# Mutating a minibinder against a Nitrospirota peroxiredoxin

The target is a peroxiredoxin from Nitrospirota.

Target sequence: MSTTSKFVIFAHNATYDKLHQVATLGMTAAAMGKDVIIVLLFWTIKKLAEGKIDQIDFPPEYAESAEEVTRLLKEKKVPKISEMFQDAKHVGKLRLIACSAGLEYMGVDAGAVERSVDEVLGLPAILSLTTDAETKLFI

Starting binder, 63 residues: DEEQLKKALEVLRKRKSEIYAQAIIAFAMSIRGNKRILKEIIKELKKNGYDENAKFVEKIIKQ

Computed backbone of the complex, before any changes:
């Protein structure tokens, strides 16, 4: 009998560098057979709702490197964030869950978010789902 | 878990990105007792131009 371990990422920061780490860690964990749960909070919900999840942006403190890194990402054929999420779902188990409070606070089109994620849950349901996870990361 | 490997190889071929070769290494580490599948992984990584990733899997077999 095998038990699938939960690998949870709470994804708050929506700059590309953070989302790249969320997607890369999620893909790797899915390939290792983990039940990957990505909880979108606050800024990631806003970026998703605006249709900008794949936008390559960086924090202001890294602005000097942004053009060079963007060129290297294209040269190295690094997949889009949305593609990495879909590929991870194909390879293994990965769910995107949007926090319903984020929909309310960010003034976004709830329908756009609902069509782009696997579930919309409130915090009590999210905490219940994620409490027993073997791994919990905040990014 | 050969179905998972098949899916990961499909993604690697489609996207042609080392990120998916690294995901295949993660899969290989999870099955390090299965030499038959590990040898298949090595063959497929080399076939797709990921010789350095394949060398990593070869080290897993040699343990």
């Amino acid at each position: 009998m095998s038990t699938t371990s939960k690998f949870v990422i709470f994804a708050h920061n929506a700059t590309y560098d953070k989302l790249h780490q969320v997607a890369t860690l999620g893909m790797t964990a899915a390939a290792m057979g983990k039940d990957v749960i990505i909880v979108l909070l606050f800024w990631t919900i806003k970026k998703l709702a605006e249709g900008k999840i794949d936008q390559i942006d960086f924090p202001p403190e890294y602005a000097e490197s942004a053009e060079e890194v963007t060129r290297l990402l294209k040269e190295k054929k690094v997949p889009k964030i949305s593609e990495m999420f879909q590929d991870a779902k194909h390879v293994g188990k990965l769910r995107l869950i949007a926090c319903s409070a984020g929909l309310e606070y960010m003034g976004v089109d709830a329908g756009a978010v609902e069509r782009s994620v696997d579930e919309v849950l409130g915090l009590p349901a999210i905490l219940s789902l994620t409490t027993d996870a073997e791994t919990k990361l905040f990014i | 878990d050969e179905e998972q490997l098949k899916k990961a190889l499909e993604v690697l071929r489609k996207r042609k990105s080392e990120i998916y070769a690294q995901a295949i290494i993660a899969f290989a580490m999870s099955i390090r007792g299965n030499k038959r599948i590990l040898k298949e992984i090595i063959k497929e990584l080399k076939k797709n131009g990921y010789d350095e990733n394949a060398k990593f899997v070869e080290k897993i077999i040699k343990q």

All structures and binding effects described here are computed, not measured.

## Step 1

Is the binder's Glu10→His variant worth pursuing for binding? No, it is predicted to bind worse. Glu10, in the first helix, hydrogen-bonds to target His90, whereas the variant cannot be placed reliably on the target. A flexible carboxylate may suit His90 better than another imidazole ring does.

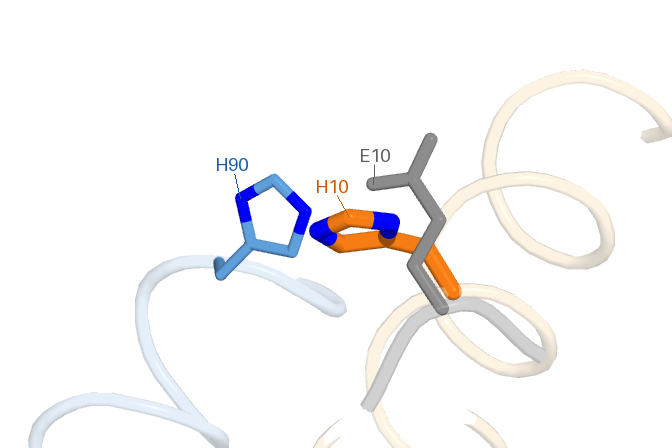
Glu10→His beside target His90, with the old side chain gray, the new one orange and target residues blue. Dashes in these pictures mark polar contacts in a single prediction; the discussion ignores those that don't recur across predictions.

## Step 2

After Ile19→Phe, does the binder attach better than before? No, it is expected to attach about as before. Ile19, in the second helix, rests against target Met84. The larger ring also reaches target Thr24, Met27 and Pro79, but this wider contact brings no clear advantage, so Ile19 stays.

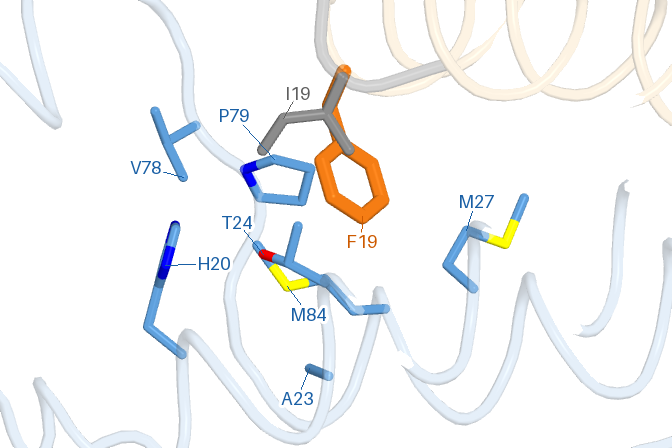
Ile19→Phe with target Thr24, Met27, Pro79 and Met84.

## Step 3

Is binding gained or reduced with Arg15→Trp? Greatly reduced, according to the prediction. From the first helix, Arg15 lies against target Glu83 and Asp87 and forms salt bridges with both. The variant has no dependable bound structure, probably because a bulky, neutral indole cannot pair with these acids.

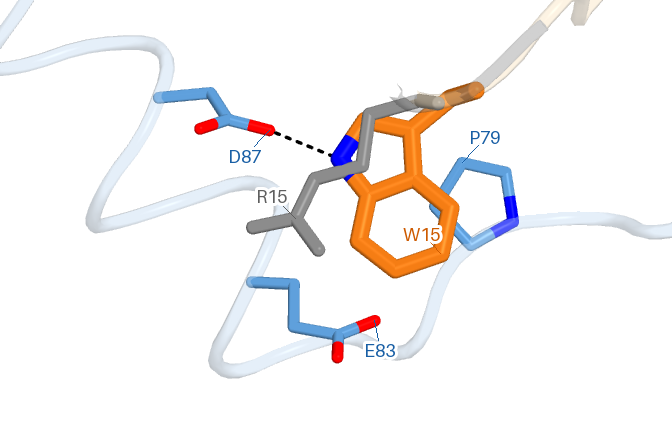
Arg15→Trp with target Pro79, Glu83 and Asp87.

## Step 4

Is Lys16→Glu worth pursuing? No, its computed binding is far worse. Lys16, in the loop after the first helix, only grazes target Lys77, and the variant's placement is uncertain. So faint a contact does not explain the loss, though a new negative charge might be unwelcome next to the acid-binding Arg15.

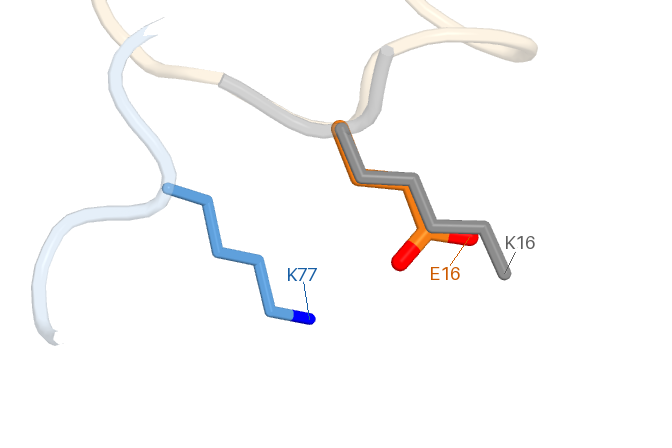
Lys16→Glu beside target Lys77.

## Step 5

Does the binder attach better after Gln4→Ser? No, it is predicted to attach less well. Early in the first helix, Gln4 hydrogen-bonds to the backbone of target Ala30 and Val91 and leans on Val91. No convincing complex emerges with serine, which is probably too short to span that gap.

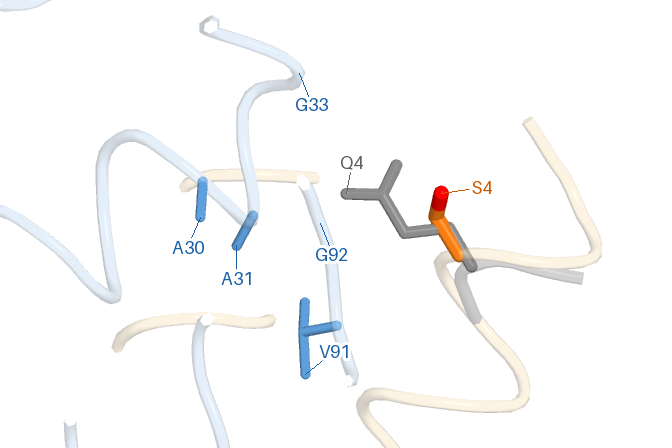
Gln4→Ser with target Ala30, Ala31 and Val91.

## Step 6

Is binding gained or reduced with Ala23→Phe? Reduced, in the model. The methyl group of Ala23, in the second helix, sits against target Met27. With phenylalanine the binding position becomes unclear, suggesting too little room for a ring.

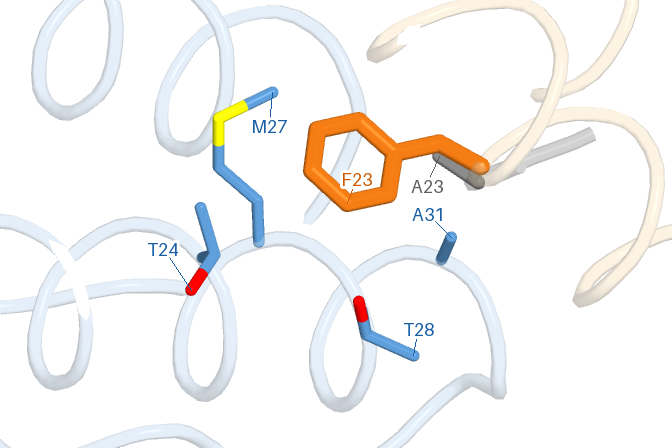
Ala23→Phe with target Thr24, Met27, Thr28 and Ala31.

## Step 7

Is the variant with Lys16→Met and Ala26→Leu worth pursuing? No, it is expected to bind far worse. In the parent sequence, Lys16 brushes target Lys77, and Ala26, in the second helix, nestles against target Met32. The variant has no reliable placement. Loss of the lysine's charge would fit step 4, but leucine could also crowd Met32, and the two effects cannot be separated.

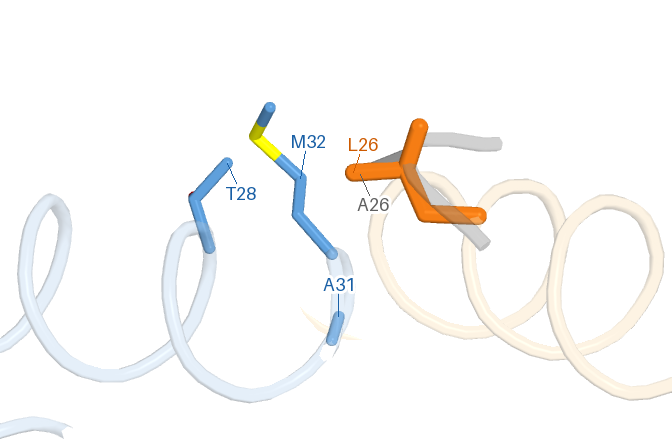
Ala26→Leu with target Thr28, Ala31 and Met32.

## Step 8

After Phe27→Tyr, does the binder attach better? No, its predicted attachment is weaker. Phe27, in the second helix, makes only glancing contact with target Ala31, and the variant's bound arrangement is unresolved. The added hydroxyl may be hard to accommodate in nonpolar surroundings, but the contacts do not settle this.

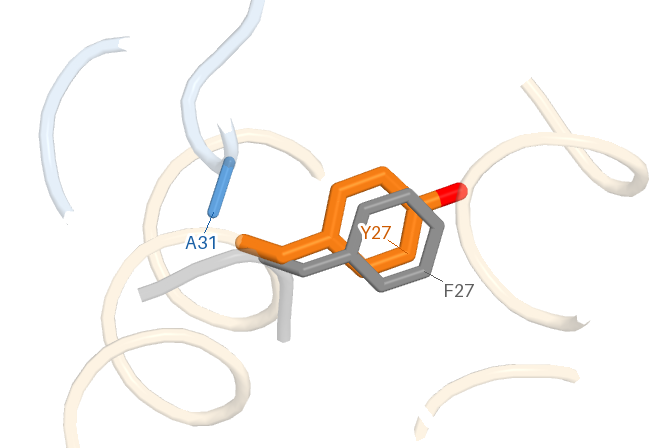
Phe27→Tyr beside target Ala31.

## Step 9

Is binding gained or reduced with Gln4→Arg? Gained, by the prediction. Arginine trades glutamine's hydrogen bonds for one to the backbone of target Ala31, and lies against target Ala31, Gly33 and Val91. Elsewhere, binder Lys7 now meets target Val91, and binder Ile19 meets target Thr24. Arginine's longer reach plausibly helps, given the result with serine. This variant becomes the parent sequence.

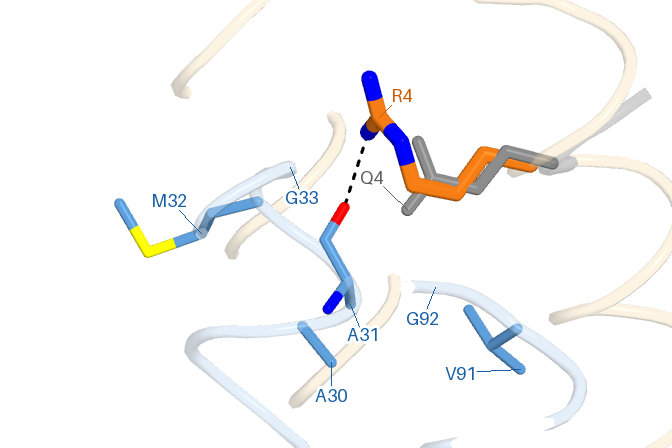
Gln4→Arg with target Ala30, Ala31, Gly33 and Val91.

## Step 10

Is Ala8→Leu worth pursuing? Yes, it is computed to bind better. Ala8, in the first helix, touches target Val91, while leucine extends to target Ala31 as well. Binder Arg4 loses its backbone hydrogen bond and its contact with target Gly33, so fuller coverage of this nonpolar patch appears to outweigh both. Leu8 joins Arg4 in the parent sequence.

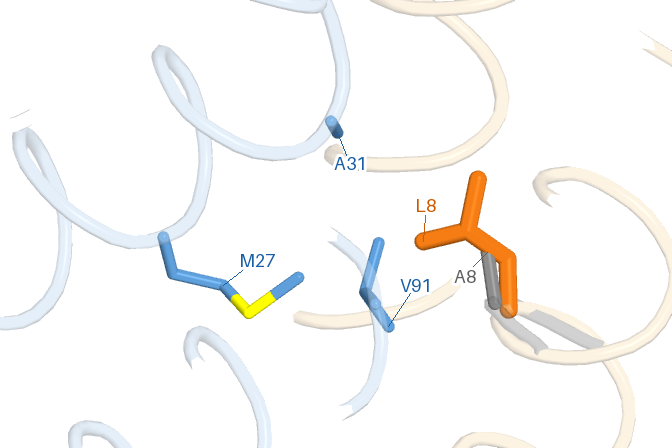
Ala8→Leu with target Met27, Ala31 and Val91.

## Step 11

Does the binder attach better with Ser17→Phe and Tyr20→Ile? No, it is predicted to attach far less well. In the binder's loop, Phe17 keeps serine's contact with target Pro79 and adds Val78. In the second helix, Tyr20 lies against target Met27, Pro79 and Asp87 and hydrogen-bonds to Asp87, whereas isoleucine retains only Met27. Binder Arg15 gains target Pro79, and binder Ile19 loses target Met84. Losing the tyrosine's ring and hydroxyl is a likely cause, though neither mutation is tested alone.

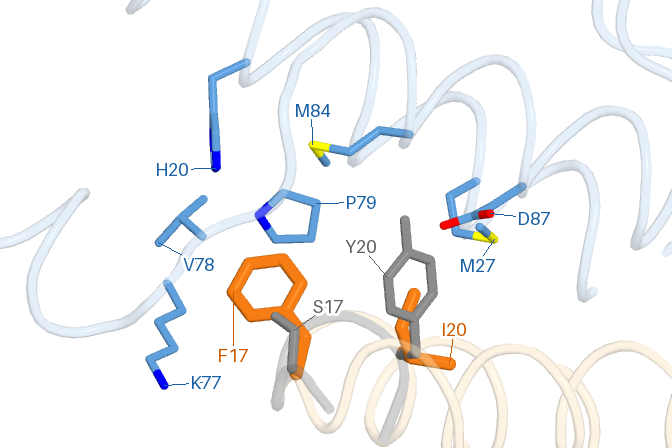
Ser17→Phe and Tyr20→Ile with target Met27, Val78, Pro79, Met84 and Asp87.

## Step 12

Is binding gained or reduced with Glu52→Lys and Ile61→Tyr? Gained, in the calculation. Both positions lie in the fourth helix, and neither has a lasting target contact before or after. Binder Ser30, however, now rests on target Met32. An indirect effect on the binder's shape or charge is possible, but neither mutation can be credited individually. Both enter the parent sequence.

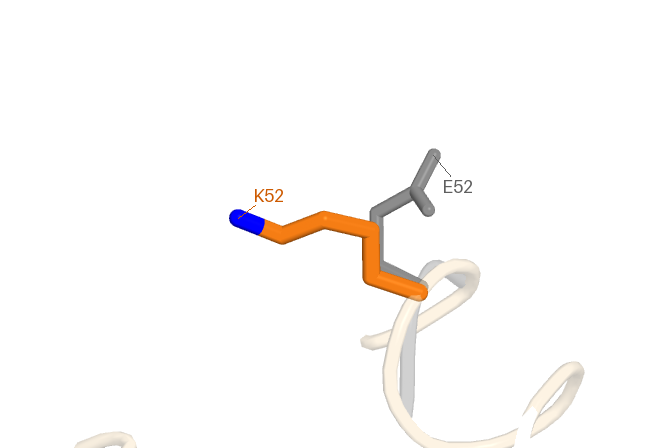
Glu52→Lys, with no target residue close enough to be drawn.

## Step 13

Is Arg4→Glu worth pursuing? No, its modelled binding is worse. Arg4 now lies against target Ala31 and Val91, and glutamate keeps only Ala31. Shorter reach again fits the result, although the reversed charge may also contribute.

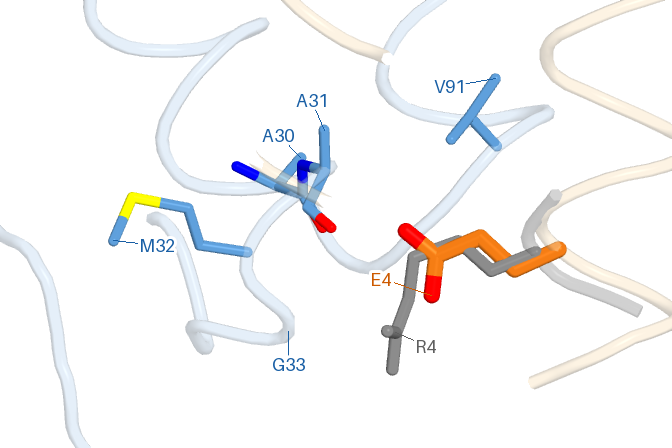
Arg4→Glu with target Ala31, Gly33 and Val91.

## Step 14

After Leu5→Phe, does the binder attach better? No, the prediction is about the same as before. Although position 5 adjoins Arg4 in the first helix, neither side chain consistently touches the target, so the ring seems to have nothing to grip. Leu5 stays.

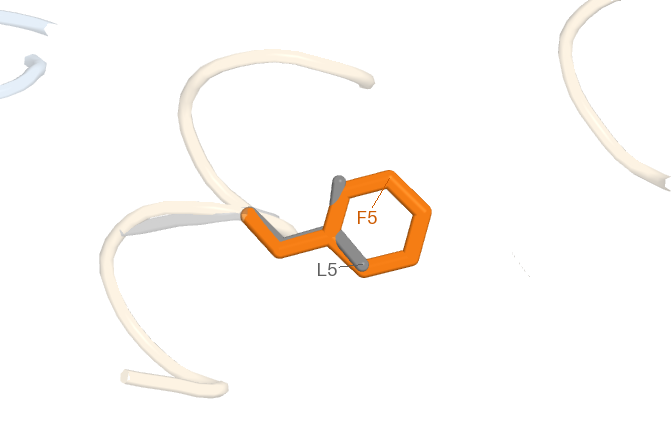
Leu5→Phe, with no target residue near enough to show.

## Step 15

Is binding gained or reduced with Ala26→Gly? Neither, as predicted binding is essentially unchanged. Alanine sits against target Met32, while glycine only skims target Thr28 and Met32. The methyl group apparently contributes little, but removing it offers no benefit, so Ala26 remains.

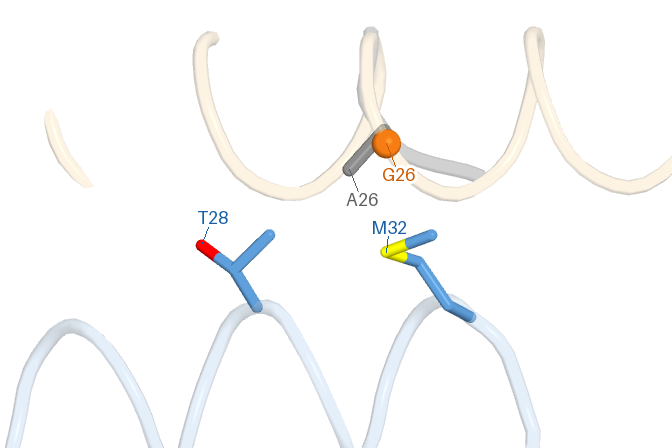
Ala26→Gly with target Thr28 and Met32.

## Step 16

Is Ile31→Val worth pursuing? Not for binding, which is expected to stay about the same. Neither residue at this second-helix position keeps contact with the target, and trimming one carbon is a conservative change. The parent sequence keeps Ile31.

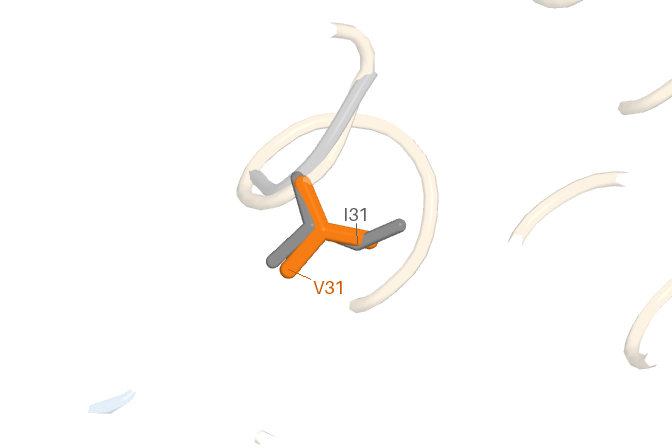
Ile31→Val, with no target residue within drawing range.

## Step 17

Does the binder attach better with Arg15→Gln and Tyr20→Leu? No, its computed attachment is far weaker. Glutamine cannot reproduce Arg15's salt bridges to target Glu83 and Asp87, and leucine lacks the hydroxyl that links Tyr20 to Asp87. The variant yields no trustworthy complex. This agrees with steps 3 and 11 in pointing to the acidic patch, without showing which loss matters more.

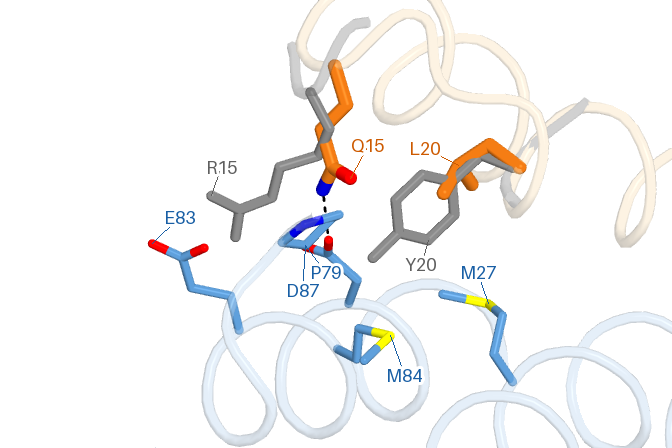
Arg15→Gln and Tyr20→Leu with target Met27, Pro79, Glu83 and Asp87.

## Step 18

Is binding gained or reduced with Ser17→His? Neither, in the prediction. Ser17 now hydrogen-bonds to the backbone of target Lys77 and touches Pro79. Histidine bonds to the backbone of target Lys76 instead, keeps Pro79 and adds Val78. The exchange appears to be an even one, and Ser17 stays.

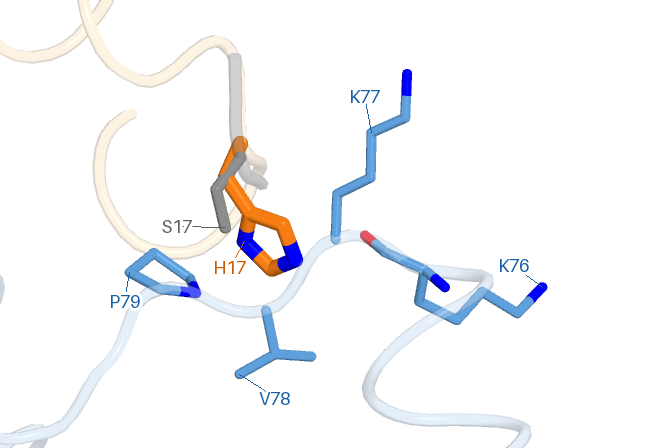
Ser17→His with target Lys76, Lys77, Val78 and Pro79.

## Step 19

Is Leu8→Val worth pursuing? No, it is predicted to bind worse. Valine touches target Val91 but falls short of Ala31. Binder Arg4 recovers its contact with target Gly33 and its hydrogen bond to the Ala31 backbone, yet this does not compensate. The result mirrors step 10 and supports the inference that leucine's reach matters more than that bond.

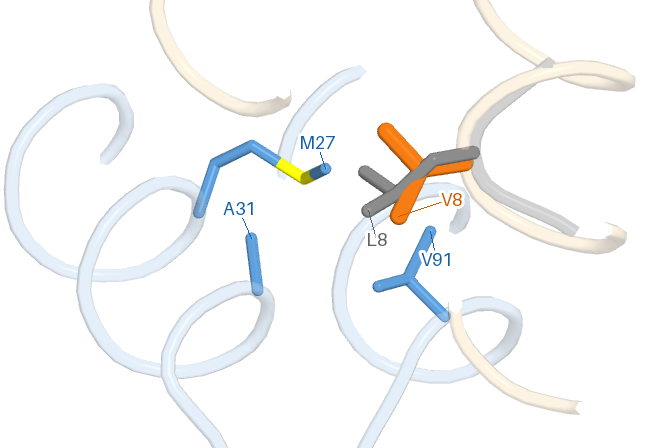
Leu8→Val with target Met27, Ala31 and Val91.

## The best design

The best design is the parent sequence from step 12, carrying Gln4→Arg, Ala8→Leu, Glu52→Lys and Ile61→Tyr. It is predicted to bind far better than the starting binder, and its interface is modelled with confidence.

Final sequence: DEERLKKLLEVLRKRKSEIYAQAIIAFAMSIRGNKRILKEIIKELKKNGYDKNAKFVEKIYKQ

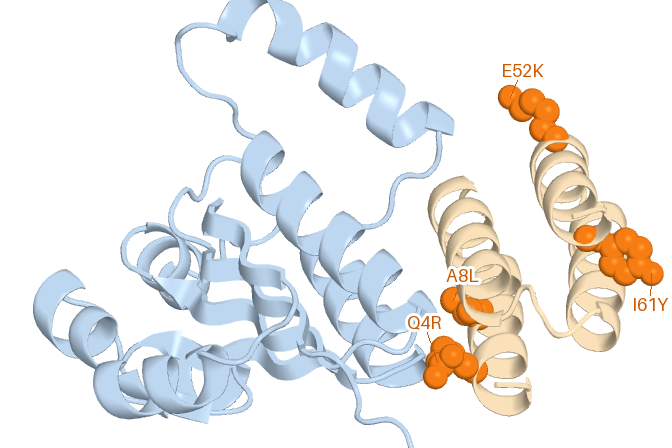
The whole final complex, with the target pale blue, the binder pale orange and side chains that differ from the start as orange spheres.

## What this target wants from a binder

At the target's nonpolar Ala31 and Val91, the predictions favor side chains long enough to reach both, namely arginine at binder position 4 and leucine at 8. Shorter replacements fare worse. Nearby, they favor keeping binder Glu10 as a hydrogen-bond partner for target His90.

At target Glu83 and Asp87, they favor the positive charge of binder Arg15. Binder Tyr20 complements it, with a hydroxyl for Asp87 and a ring for target Met27 and Pro79, although it is only ever replaced alongside another mutation. Binder Lys16 is also best retained, despite its marginal contact.

Along target Met27 and Met32, small residues suit the binder's second helix, with alanine at 23 and alanine or glycine at 26. The predictions argue against a ring at 23 or an added hydroxyl on binder Phe27. The substitutions tried singly at binder positions 5, 17, 19 and 31 make little difference, while Lys52 and Tyr61 are favored as a pair for reasons the contacts leave open.